Biochemist: What is the starting design, and how does it sit on its target?

The target is a bacterial ferritin: MPITQAESTKSLSREVKDRSRAYESLIEEIEAIEWYDQRADVCTNDELKKVLVHNMNEEIEHATMLFEWLRRNVDVLDENMKKYLFTKKSIVEIEEEDGECSCEGQGSLGLGDLK

The starting minibinder is: HHHHHHMSPEAKRRRRHALYRELLQLAAQFVSLLEQLDAAKAEENPDQARIAELKEQIKEVLVRMIRVMRALEDLANQ

Structure prediction before any mutation:
């Protein structure tokens, strides 16, 4: 077997496995956020409640770190997160600009064919 | 004076719980679609139409997650 093909397969497998680890970790962090929120909500001791809320916020930070790693390493996430994050525009306006609406037909300018 | 925009502390708490539960459900869908995309790209003869469909579904779930996160921020600012 050509060494080149074997190395390509090994490389893709490592990258896929690392992404899978990030996917699993992200779910775990979001699950922990939900658990801390529920525990803090039913907690009757004010100081413990503050500790639980603090821990929940740290899990939010961990989830955010995983989202950024995934953005850097998954092209479809990079494309869409750059489009929708860090903007002050309405998310609905951004989604409509992404081609969901056929509004360009109102001018009948020609190219597009039709509309 | 306007009184319609303020939620009681208990209503805020219930909404926050619902939003975090929805975020977890969306995150599970998100991860499932990403794993399916990795698998579809790794097939011996990748189906480009399926890959494009998965990318669109991933975008749709991502947008829904962003809406939930924005709702959580809005709730925290009330």

Structural biologist: Every structure and binding outcome here is computed, and none is measured. The binder lays two helices against a mostly helical surface. On the first, Arg13, Arg16 and Arg21 pair with the target's Asp37, Asp41 and Glu34. Further along, the binder's Tyr20, Leu24, Phe30, Val31 and Leu34 cover a largely nonpolar stretch that includes target Ile33, Ile30, Ile27, Leu26, Tyr23 and Leu77. The second helix runs along target Val76, Asn80, Met81, Tyr84 and Leu85. This design is our first template, the best so far, against which each variant is compared.

Biochemist: What happens with F30K and I66M together?

Structural biologist: The pair is predicted to weaken binding. In the template, the binder's Phe30 rests against target Leu26, Phe67 and Leu77, and its Ile66 against target Leu85. The variant cannot be placed reliably, so its contacts are unknown. Burying a charged lysine among nonpolar groups is plausibly costly, but the two substitutions cannot be judged separately.

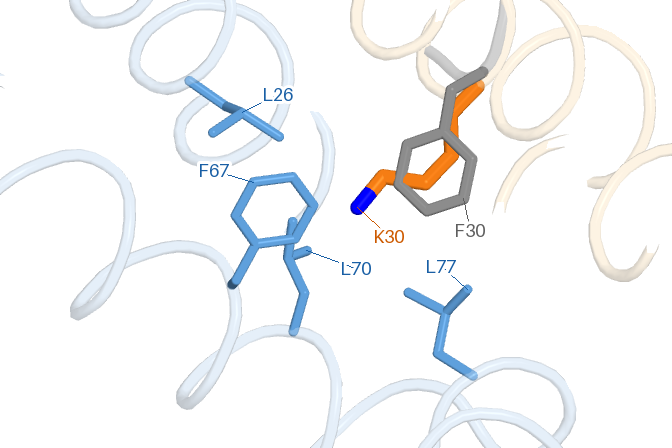
F30K near target Leu26, Phe67, Leu70 and Leu77, with the variant laid onto the template's pose, the old side chain gray, the new one orange and target residues blue. These views use one predicted model apiece and draw its polar contacts as dashes; only those that persist from model to model count as bonds in the text.

Biochemist: And L62S, on the second helix?

Structural biologist: Predicted affinity is lower. The binder's Leu62 lies against target Asn80 and Met81, and with serine there the model finds no dependable arrangement. A short, polar side chain probably leaves that surface poorly covered.

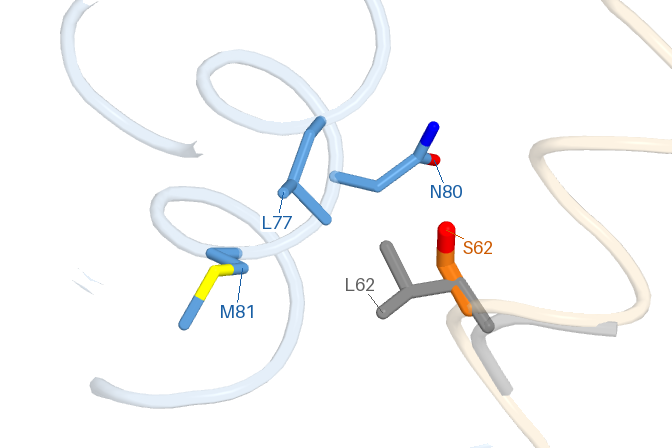
L62S with target Leu77, Asn80 and Met81.

Biochemist: How does L34V fare?

Structural biologist: It is disfavored by the calculation. The binder's Leu34 touches both Tyr23 and Leu77 of the target, while the valine variant's position is uncertain. Valine is nonpolar too, but it is shorter and less suited to a helix, so it may not bridge those residues. We keep the starting design.

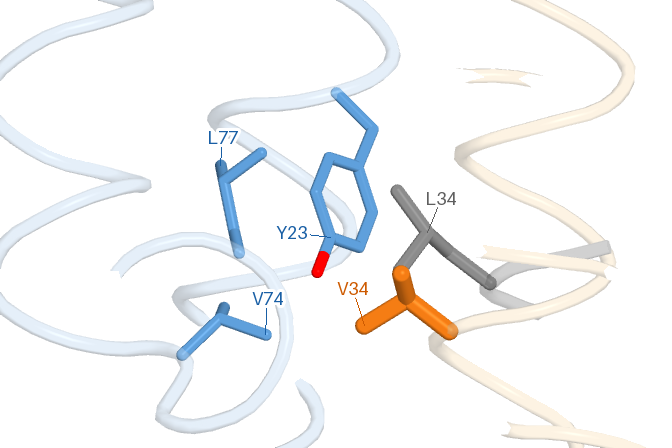
L34V with target Tyr23, Val74 and Leu77.

Biochemist: What about the charge reversal K41E?

Structural biologist: This variant is predicted to bind much more tightly, and it becomes the template. Neither lysine nor glutamate at binder position 41 makes a lasting contact with the target. Elsewhere, the binder's Asp38 now packs against target Tyr23, and its Phe30 loses touch with target Phe67. Those shifts do not explain so large a gain, though an indirect effect of charge is possible.

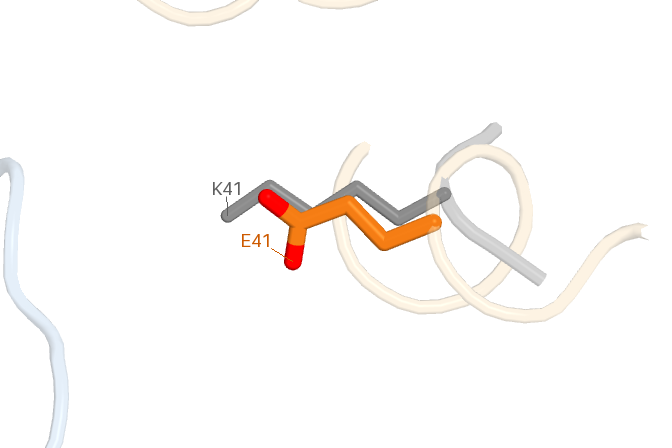
K41E, with no target residue close enough to be drawn.

Biochemist: What does R13K do to this template?

Structural biologist: Predicted affinity is essentially unchanged. The binder's Arg13 leans on target Asp41 and forms a salt bridge with it, whereas lysine keeps the packing without the bridge. That suggests this particular ion pair adds little. The template retains arginine.

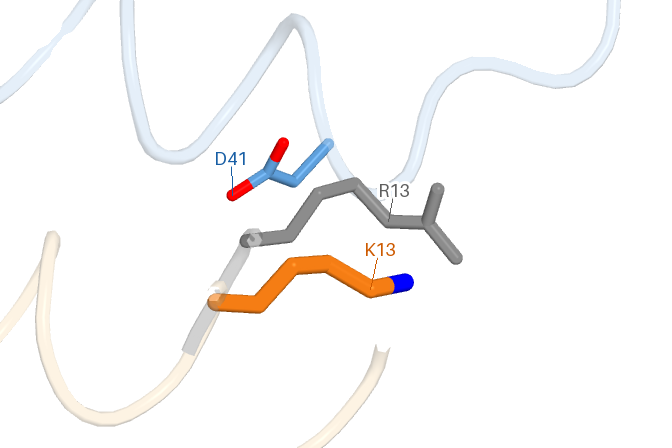
R13K with target Asp41.

Biochemist: And L34E?

Structural biologist: It is predicted to weaken binding severely. Where the binder's leucine meets target Tyr23 and Leu77, glutamate yields no trustworthy model of the complex. A carboxylate there would likely have to shed water without gaining a compensating partner.

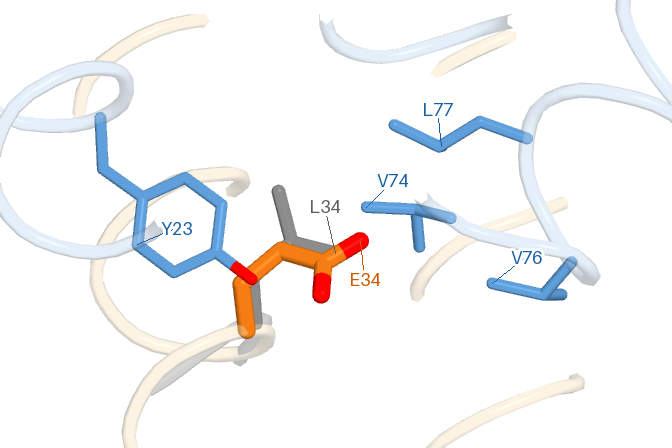
L34E near target Tyr23, Val74, Val76 and Leu77, with the variant laid onto the template's pose.

Biochemist: What comes of A27L?

Structural biologist: The calculation strongly disfavors it. The binder's Ala27 only grazes target Ile27 and Ile30, and leucine packs against both, as well as target Leu26. However, the binder's Phe30 loses target Leu26, and its Asp38 no longer packs against target Tyr23. I infer that the larger side chain crowds a close fit, so added nonpolar contact in one place costs contact in others.

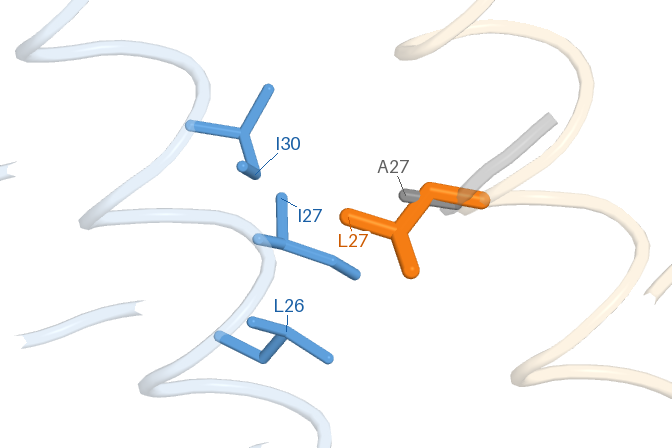
A27L with target Leu26, Ile27 and Ile30.

Biochemist: How does an aromatic ring do, with L34W?

Structural biologist: Predicted affinity is far lower. The leucine's contacts with target Tyr23 and Leu77 give way to a complex too uncertain to read. Tryptophan offers plenty of nonpolar surface, but its broad, rigid ring may not fit the space. Together with valine, it suggests that shape matters here as well as hydrophobicity.

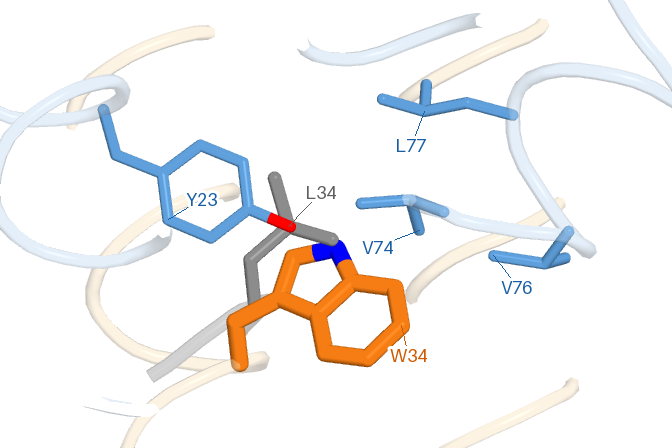
L34W with target Tyr23, Val74, Val76 and Leu77.

Biochemist: And L34N at the same position?

Structural biologist: That variant is predicted to bind much more weakly, and its placement is again unresolved. Asparagine roughly resembles leucine in outline, but ends in a polar amide. It probably makes a poor partner for the target's Tyr23 ring and Leu77, even without a charge.

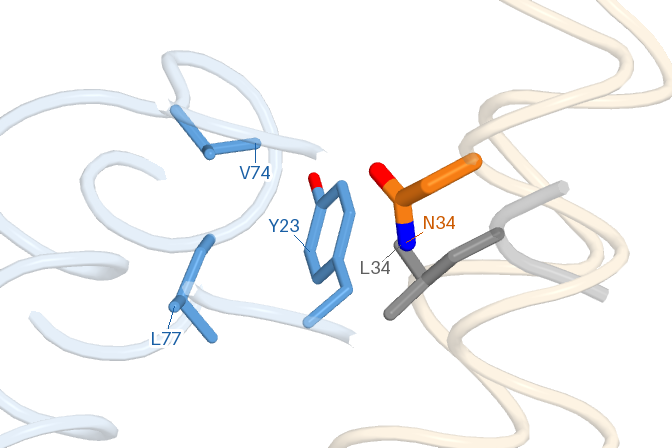
L34N with target Tyr23, Val74 and Leu77.

Biochemist: What is the outcome for L62A?

Structural biologist: It is heavily disfavored by the calculation, and no clear binding mode emerges. Alanine is nonpolar and suits a helix, but its methyl group can hardly cover target Asn80 and Met81 as leucine does. With serine also disfavored, lost bulk is the likeliest shared cause. The template still carries only K41E.

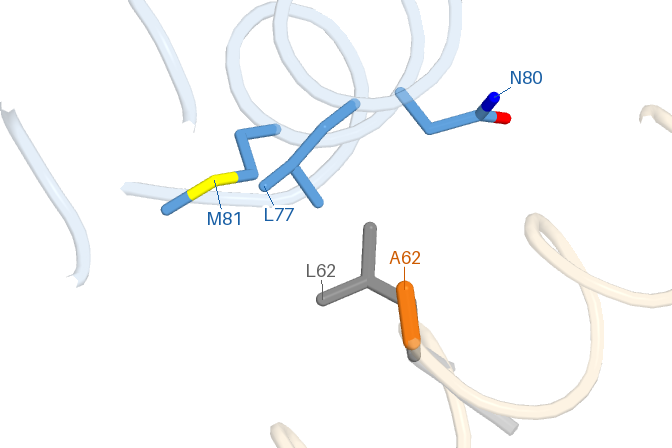
L62A with target Leu77, Asn80 and Met81.

Biochemist: What about H2N, in the binder's N-terminal histidine stretch?

Structural biologist: It is predicted to strengthen binding, so it joins K41E in the template. Neither histidine nor asparagine at this loop position holds on to the target. The binder's Arg21 gains packing against target Glu34, but that is well along the chain, and the contacts offer no clear reason for the gain.

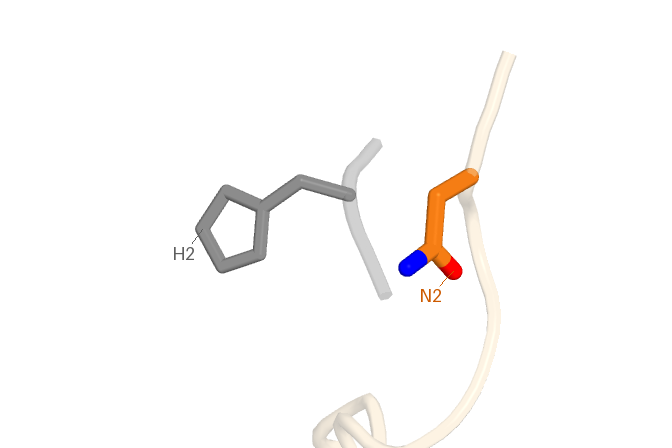
H2N, with the old binder laid onto the new pose and no target residue near enough to be drawn.

Biochemist: How do D38Y and E44Q behave together?

Structural biologist: Predicted affinity falls sharply. The binder's Asp38 forms a salt bridge with target Arg19, hydrogen-bonds to target Tyr23, and packs against that tyrosine and target Val16. Its Glu44 sits in a loop with no persistent target contact. The variant has no well-defined pose. Tyrosine cannot make the salt bridge and needs more room, which makes D38Y the likelier cause, but nothing isolates it.

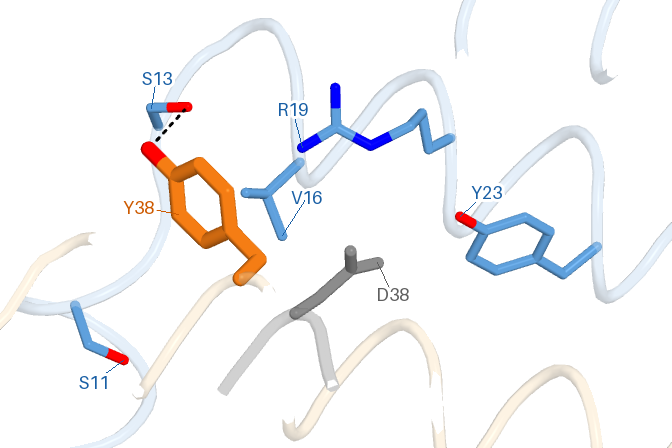
D38Y with target Ser11, Ser13, Val16, Arg19 and Tyr23.

Biochemist: And A28K with E35R?

Structural biologist: This pair is favored by the calculation, and both substitutions enter the template. At binder position 35, arginine keeps glutamate's packing against target Tyr23 and adds a salt bridge to target Glu24. At position 28, alanine just brushes target Ile27, while lysine brushes that residue and target Glu31. The binder's Arg21 loses its packing against target Glu34. Positive charge plausibly suits this acidic stretch, though neither substitution can take the credit alone.

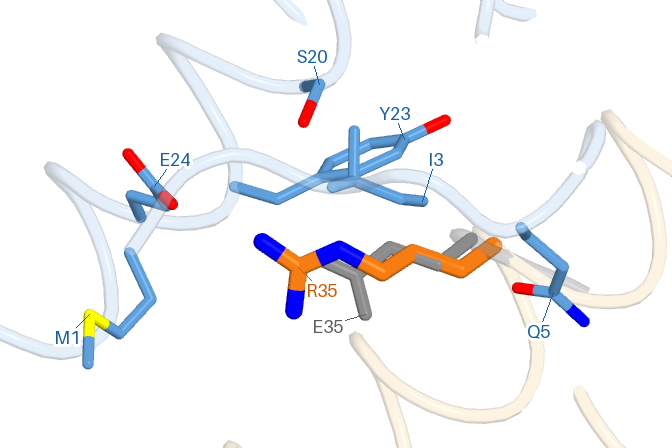
E35R with target Met1, Ile3, Gln5, Ser20, Tyr23 and Glu24.

Biochemist: What follows from R13H with R70K?

Structural biologist: The calculation rates it about level with the template, so neither is kept. Histidine at binder position 13 packs against target Asp41 without a salt bridge, as lysine does. The binder's Arg70 lies near the like-charged target Lys88, whereas Lys70 lightly touches target Ile91. The binder's His17 also gains contact with target Glu34. These changes may each be small, or may cancel.

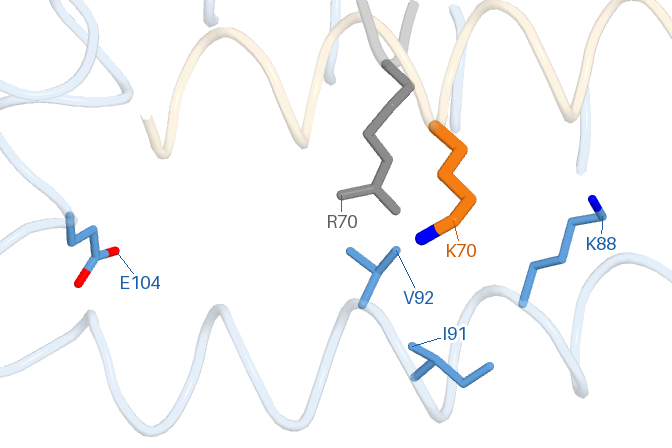
R70K with target Lys88, Ile91, Val92 and Glu104.

Biochemist: What does R35H do?

Structural biologist: Predicted binding stays much the same. Histidine preserves the packing against target Tyr23, adds contact with target Ser20, and replaces the salt bridge to target Glu24 with a hydrogen bond. A full positive charge therefore seems unnecessary at this binder position. Arginine stays in the template.

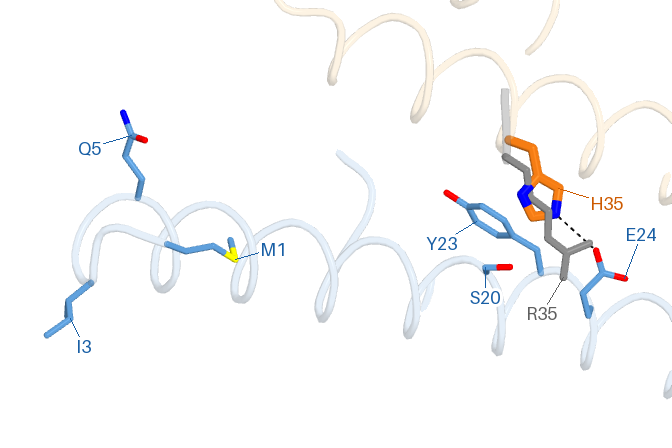
R35H with target Met1, Ile3, Gln5, Ser20, Tyr23 and Glu24.

Biochemist: And L34K?

Structural biologist: The variant is predicted to bind far more weakly, with no settled position on the target. Lysine has a long hydrocarbon stem, but its charged tip is probably unwelcome where leucine meets target Tyr23 and Leu77. With glutamate also disfavored, neither sign of charge appears to suit the site.

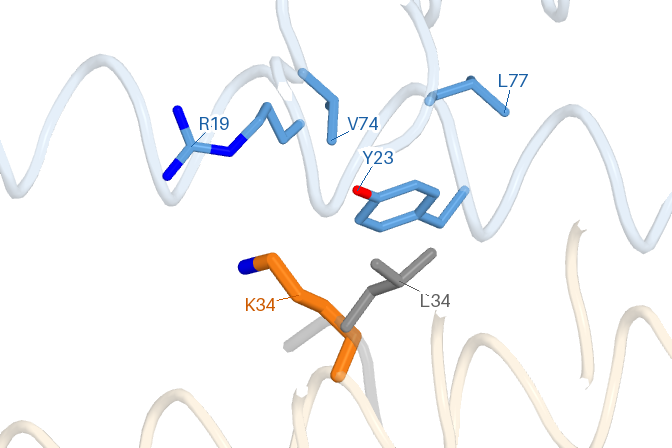
L34K with target Arg19, Tyr23, Val74 and Leu77.

Biochemist: Which design comes out best overall?

Structural biologist: The template carrying H2N, A28K, E35R and K41E. Its predicted affinity is much higher than the starting design's, and its interface is modelled with confidence.

Its sequence is: HNHHHHMSPEAKRRRRHALYRELLQLAKQFVSLLRQLDAAEAEENPDQARIAELKEQIKEVLVRMIRVMRALEDLANQ

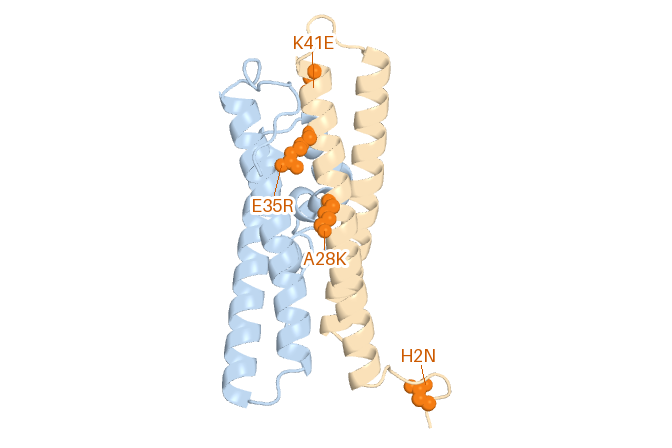
The whole final complex, with the target pale blue, the binder pale orange and the side chains that differ from the start as orange spheres.

Biochemist: So what does this target want from a binder?

Structural biologist: The predictions favor a closely fitted nonpolar core. They prefer leucine at binder position 34, against target Tyr23 and Leu77, over every smaller, larger, polar or charged replacement tried. They also favor leucine over small residues at position 62, against target Asn80 and Met81, and alanine over leucine at position 27. The binder's Phe30, on target Leu26 and Leu77, and its Asp38, paired with target Arg19 and Tyr23, look worth keeping, although each is changed only alongside another substitution.

Around that core there is more freedom. Binder position 35 accepts arginine or histidine, both able to lie on target Tyr23 and engage target Glu24, with Lys28 present in each case. Position 13 tolerates losing its salt bridge. Glu41 and Asn2 are favored on the binder without steady target contact, so those gains may not transfer to other designs. Above all, the predictions favor keeping charged or polar groups out of position 34, and neither hollowing out nor overfilling the core.